Substitutions in a helical minibinder against a cyanobacterial UPF0033 domain protein

The target was a UPF0033 domain-containing protein from Cyanophyceae, and the sequence used may represent only one domain of it.

Target sequence: MCIQAIKSIDLRGVPCPLSFVRAKLHLEKLETGQLLEVLLDGGEPIEQVPNSLISDGHQVKGIEKRDRFFALTVQKA

Starting binder, a 78-residue minibinder: SNKKDKDKKMFKKFARELRKYFEKLKKTASDKVKDIIERFEKVYDEFVKNIDKMDKEEAYKYLEELSKLLLEIREKMS

Co-folded model of the target and the binder:
Amino acid sequence: MCIQAIKSIDLRGVPCPLSFVRAKLHLEKLETGQLLEVLLDGGEPIEQVPNSLISDGHQVKGIEKRDRFFALTVQKA
Amino acid sequence: SNKKDKDKKMFKKFARELRKYFEKLKKTASDKVKDIIERFEKVYDEFVKNIDKMDKEEAYKYLEELSKLLLEIREKMS
Repeated sequence: MCIQAIKSIDLRGVPCPLSFVRAKLHLEKLETGQLLEVLLDGGEPIEQVPNSLISDGHQVKGIEKRDRFFALTVQKA
Repeated sequence: SNKKDKDKKMFKKFARELRKYFEKLKKTASDKVKDIIERFEKVYDEFVKNIDKMDKEEAYKYLEELSKLLLEIREKMS
């Protein structure tokens, strides 16, 4: 794996506020411009985590609905 | 300066959110998780006492530990 696999964390089953705290902690370990994929349940997690990350200055690059969950892509600020 | 103060505000906010959730879980906690509850209290108290002197990496380690303890409580009670 030479290079640059996009990092992914699975936060399905993790309720708020743990979901956005965990996502933010993982983002702080990344360098500016790196991408993180975050798997989230529907409901509060997908409603709150993207806005919380935007509030911290990160860029939400996309939200993809999968069968029973969401995949959020975030770029580290 | 401003960035350092902004980071400390953010860390304290995260800790308060984790504490709020902890109090919710405690309402229904059983003896099965008593040791994890005591560990959370200890780690949280150390965080609060020392946050103004912590660097960023140390603060993240505390917040990550608090988050893990909450998930352990939830898993053992489920």

The site on the target ran from a loop containing Gly13, Pro15 and Cys16 into a helix. That helix presented nonpolar residues (Pro17, Leu18, Val21, Leu25) alongside charged ones (Arg22, Lys24, Glu28, Lys29), and Asp56 lay nearby. The binder faced this surface with its first and third helices.

All structures were computed, and each change in binding reflects how a structure prediction model judged that variant's interface, with nothing measured. Each round was made from, and compared with, the best design so far, called the template.

Round 1. With L18A, in the binder's first helix, the modelled interface deteriorated. The binder's Leu18 had rested against the target's Val21, while the alanine variant could not be placed on the target with confidence. Alanine keeps only a methyl group, so it probably fell short of a nonpolar partner that leucine reached. The starting design remained the template.

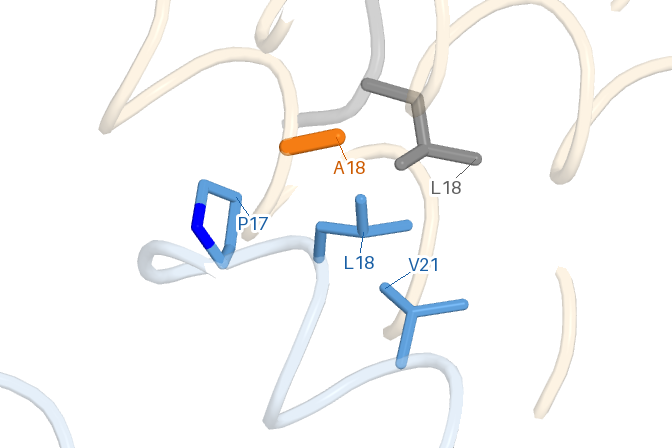
L18A near target Pro17, Leu18 and Val21, with the old side chain in gray, the new one in orange and the target's residues in blue. These views use one predicted model apiece and draw its polar contacts as dashes; the text counts only contacts that most of the models share.

Round 2. S67K, in the third helix, was computed to be highly unfavorable and was dropped. The binder's Ser67 had lain against the target's Arg22, and with lysine the model found no reliable arrangement of the complex. A long, positively charged side chain beside an arginine invites repulsion, which is a plausible cause.

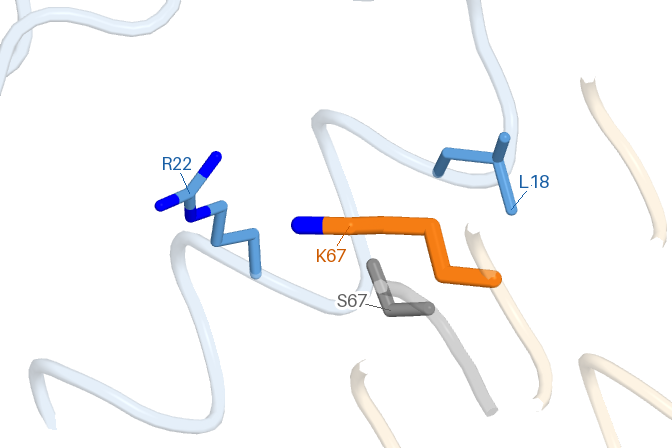
S67K with target Leu18 and Arg22.

Round 3. The L71Y variant was expected to be a weaker binder and was set aside. Leu71, in the binder's third helix, had packed against the target's Val14 and Leu18, where the loop meets the helix. The tyrosine variant's placement was uncertain, so its contacts could not be read. A rigid ring with a polar tip may have fitted this nonpolar spot less well than leucine.

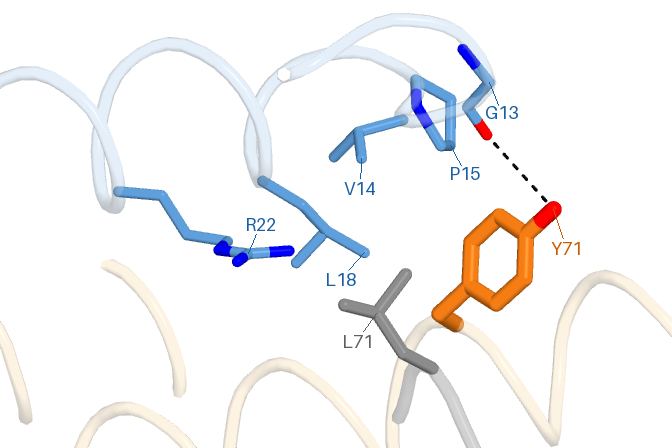
L71Y with target Val14, Pro15, Leu18 and Arg22.

Round 4. F47L and S67I were introduced together, and the modelled interface improved greatly. Position 47, in the binder's second helix, had no persistent contact with the target as either residue. Ile67 lay against the target's Arg22 as serine had, but offered more hydrocarbon to the nonpolar stem of the arginine.

The surrounding contacts also shifted. The binder's Glu64 switched its salt bridge from the target's Lys29 to Arg22, and the binder's Tyr60 came to rest on Lys29. Binder Lys56 lost its salt bridge to target Glu28, and binder Arg74 lost its hydrogen bond to the backbone of target Gly13. Although only position 67 touched the target, F47L could have acted through the binder's own packing, so the gain belonged to the pair. This variant became the template.

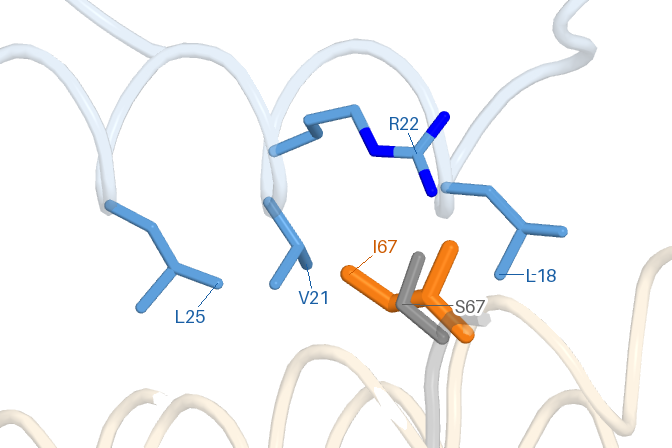
S67I with target Leu18, Val21, Arg22 and Leu25.

Round 5. The first-helix pair M10Y and F14T was computed to be unfavorable and was not kept. The binder's Met10 had touched the target's Glu28, and tyrosine extended this to Lys24 and Asp56, with a hydrogen bond to the latter. However, where the binder's Phe14 had covered the target's Val21, Lys24 and Leu25, threonine only grazed them. The loss of that broad nonpolar cover may have outweighed the new contacts, though neither substitution was tested alone.

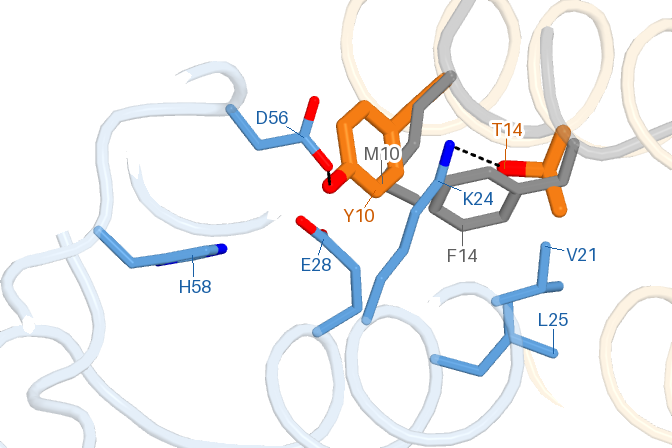
M10Y and F14T with target Val21, Lys24, Leu25, Glu28 and Asp56.

Round 6. Combining F14W with I67F made the modelled interface deteriorate sharply, and the template stood. The binder's Trp14 kept the same target partners as phenylalanine, and its Phe67 reached the target's Leu18 as well as Arg22. Elsewhere, binder Glu17 and Tyr21 gained contacts with target Pro17 and Pro15, respectively. Binder Met10 left target Glu28, while binder Tyr60 left target Lys29 and moved its hydrogen bond from the backbone of Glu28 to the side chain. The larger rings may have shifted how the helices sat, but the contacts did not clearly account for so large a drop.

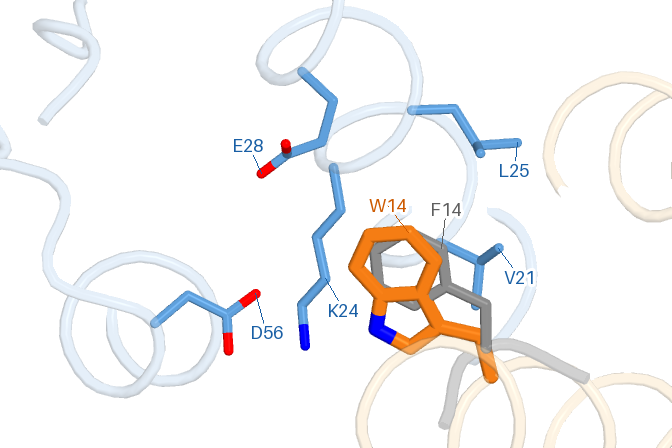
F14W with target Val21, Lys24, Leu25 and Glu28.

Round 7. A variant carrying E17S and I67V was expected to be a much weaker binder and was discarded. Glu17, in the binder's first helix, had only brushed the target's Pro17 and Val21, and serine kept just a faint contact with Pro17. The binder's Val67 skimmed the target's Val21 and Arg22, whereas isoleucine had packed against Arg22. The binder's Tyr60 also lost its hydrogen bond to the backbone of target Glu28. Both new side chains were shorter, which suggested a looser fit.

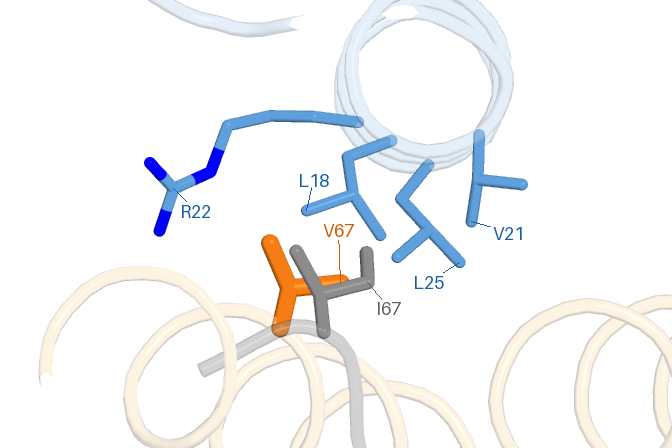
I67V with target Leu18, Val21, Arg22 and Leu25.

Round 8. Y60Q with I67Y, both in the third helix, was computed to be unfavorable. The binder's Tyr60 had lain across the target's Leu25, Glu28 and Lys29, and glutamine replaced this packing and the hydrogen bond to Glu28 with one to the backbone of Leu25. The binder's Tyr67 touched the target's Leu18 and Arg22. Salt bridges returned from binder Lys56 to target Glu28 and from binder Glu64 to target Lys29, without a net benefit. As in round 6, a ring at position 67 accompanied a decline, though its own share was unknown. Neither substitution was kept.

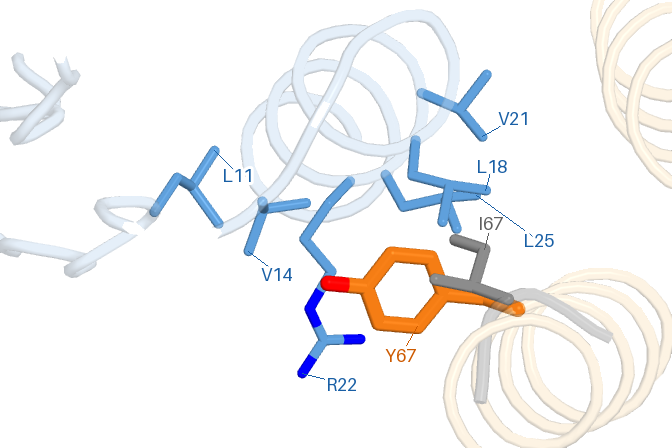
I67Y with target Leu18, Val21, Arg22 and Leu25.

Round 9. With I67V alone, the modelled interface deteriorated, so isoleucine stayed. The binder's valine again made only glancing contact with the target's Val21 and Arg22, suggesting that isoleucine's extra carbon helped fill the space there. The decline was smaller than in round 7, on the same template, which implied that E17S had added a cost despite the light contacts of the binder's Glu17.

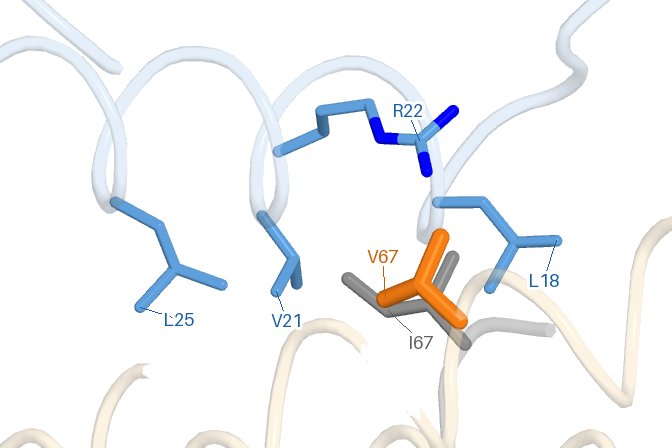
I67V with target Val21 and Arg22, flanked by Leu18 and Leu25.

Round 10. I67Q was expected to give a far weaker binder and was rejected. The packing of the binder's isoleucine against the target's Arg22 gave way to a complex that the model could not settle. Glutamine is long enough and carries no charge, so its polar amide was the likely problem. Together with the lysine and valine results, this pointed to a need for both nonpolar character and a close fit at position 67.

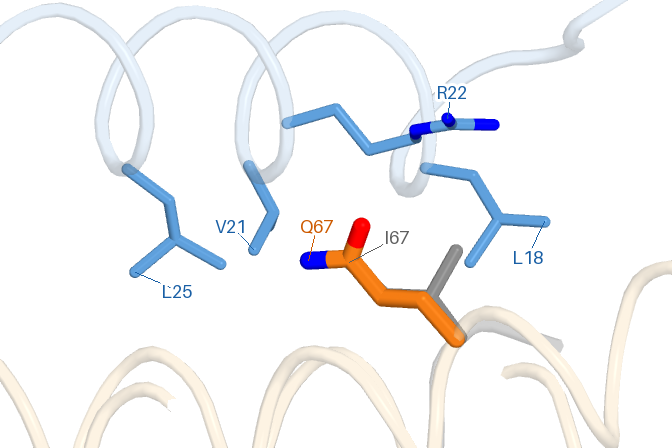
I67Q with target Leu18, Val21, Arg22 and Leu25.

Round 11. R74S, late in the third helix, was computed to be unfavorable, and arginine was retained. The binder's Arg74 had leaned on the target's Pro15, whereas serine had no lasting contact. Arginine's hydrogen bond to target Gly13 had already gone in round 4, so its value probably lay in being long enough to pack against the proline ring.

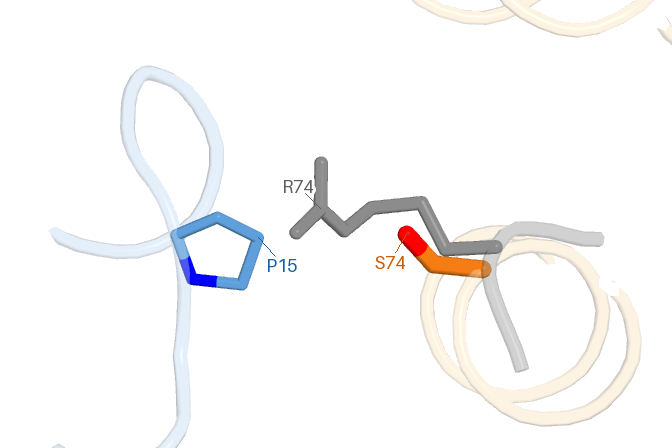
R74S with target Pro15.

Round 12. Y60F together with E64D left the modelled interface essentially unchanged, and the template was not replaced. The binder's Phe60 kept the packing on the target's Leu25, Glu28 and Lys29 but, lacking a hydroxyl, lost the hydrogen bond to the Glu28 backbone. The binder's Asp64 preserved the salt bridge to target Arg22, and its Lys56 paired again with target Glu28. The hydroxyl and the longer acid both seemed dispensable, although opposing effects could have cancelled.

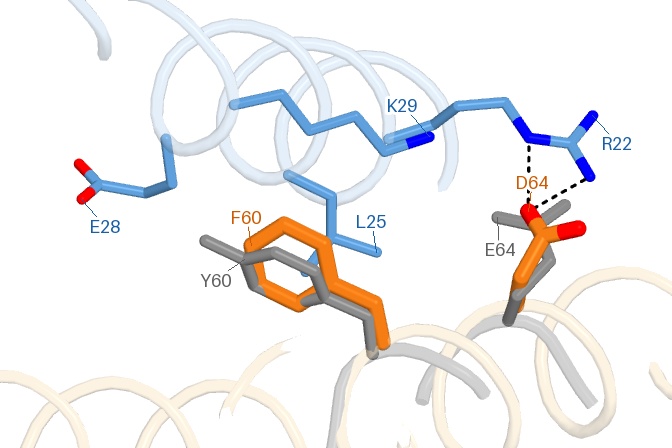
Y60F and E64D with target Arg22, Leu25, Glu28 and Lys29.

Round 13. Y60D improved the modelled interface and was carried into the template. The binder's aspartate gave up the packing and hydrogen bond of tyrosine and formed a salt bridge with the target's Lys29. In addition, binder Phe11 settled against target Leu25, and binder Lys56 packed against and formed a salt bridge with target Glu28. That Lys56 pairing had also appeared in rounds 8 and 12 without an overall gain, so the acid facing Lys29 and the new cover for Leu25 were the likelier explanations. This charged end of the site apparently suited a complementary charge better than a ring.

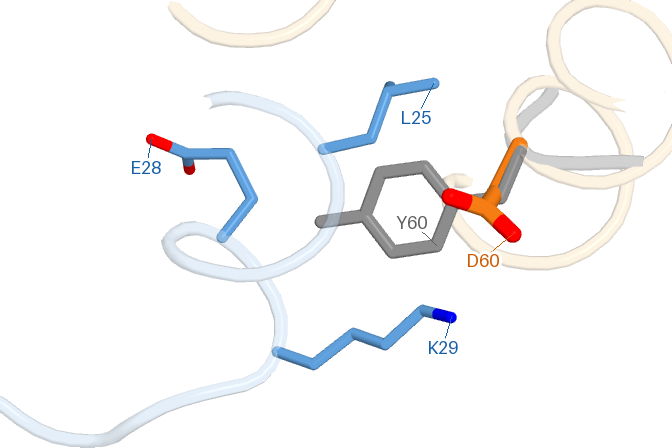
Y60D with target Leu25, Glu28 and Lys29.

Round 14. When L71V and R74V were made together, the modelled interface deteriorated severely, and both were dropped. The binder's Leu71 and Arg74 had packed against the target's Leu18 and Pro15, respectively, but the double variant had no dependable position on the target. Valine is shorter than either and is less suited to a helix, so lost reach and a less stable third helix were both possible causes. The two effects could not be separated.

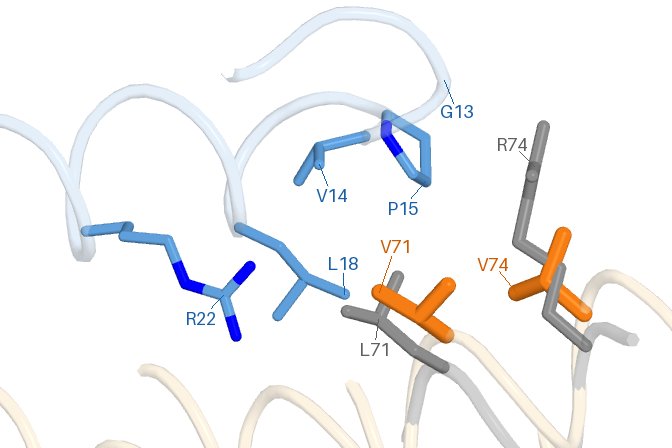
L71V and R74V with target Val14, Pro15, Leu18 and Arg22.

Round 15. The K13R variant was expected to be a stronger binder and became the template. Lys13, in the binder's first helix, had sat near the like charge of the target's Lys24. Arginine remained near that lysine but also formed a salt bridge with the target's Asp56. Its longer reach and broad guanidinium group probably allowed a pairing that lysine had missed, with no change in net charge.

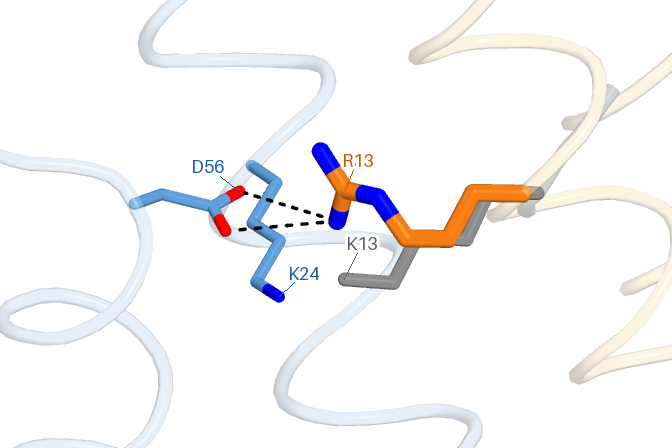
K13R with target Lys24 and Asp56.

Round 16. L70N, in the third helix, was computed to be about neutral and was not adopted. The binder's Asn70 packed against the target's Leu18 as leucine had, while binder Glu64 lost its contact with target Leu25. Tolerance of a similarly sized polar residue suggested that position 70 depended less on nonpolar character than position 67 did.

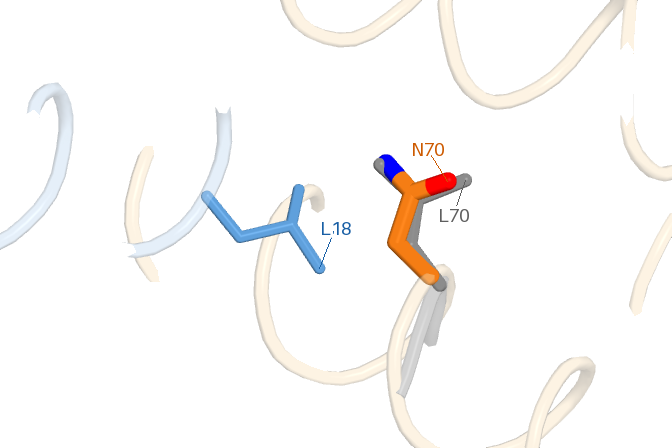
L70N with target Leu18.

The best design was the template from round 15, carrying K13R, F47L, Y60D and S67I. Its interface was predicted with confidence, and it was expected to be a much stronger binder than the starting design.

Final binder sequence: SNKKDKDKKMFKRFARELRKYFEKLKKTASDKVKDIIERFEKVYDELVKNIDKMDKEEADKYLEELIKLLLEIREKMS

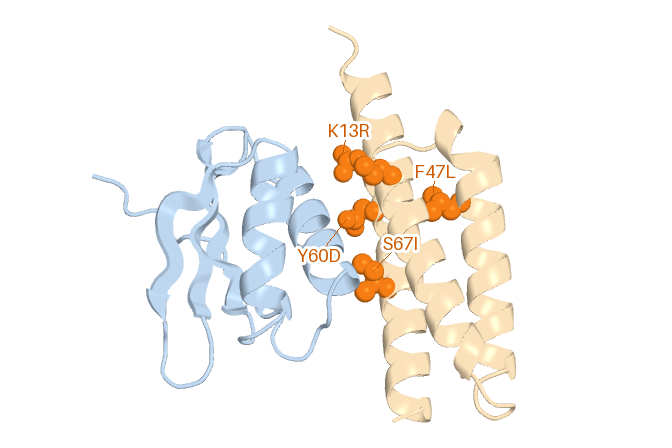
The whole final complex, with the target in pale blue, the binder in pale orange and the side chains that differ from the start as orange spheres.

For this target, the predictions favored closely fitted nonpolar side chains over the central strip of Leu18, Val21 and Leu25. On the binder, that meant leucine at 18 and 71, isoleucine at 67 against the target's Val21 and Arg22, and phenylalanine at 14, although position 14 was only varied alongside other changes. Binder position 74 did best with a long side chain reaching the target's Pro15, while position 70 accepted asparagine.

Around that strip, the predictions favored complementary charges: binder Asp60 for target Lys29, binder Arg13 for target Asp56, and an acid at binder position 64 for target Arg22, with binder Lys56 also pairing with target Glu28. They argued against shortening binder residues 17, 18, 67 or 74, placing lysine or glutamine at 67, and putting tyrosine at 71. Aromatic rings at 67 and tryptophan at 14 were also doubtful choices, having appeared only in combinations expected to bind more weakly.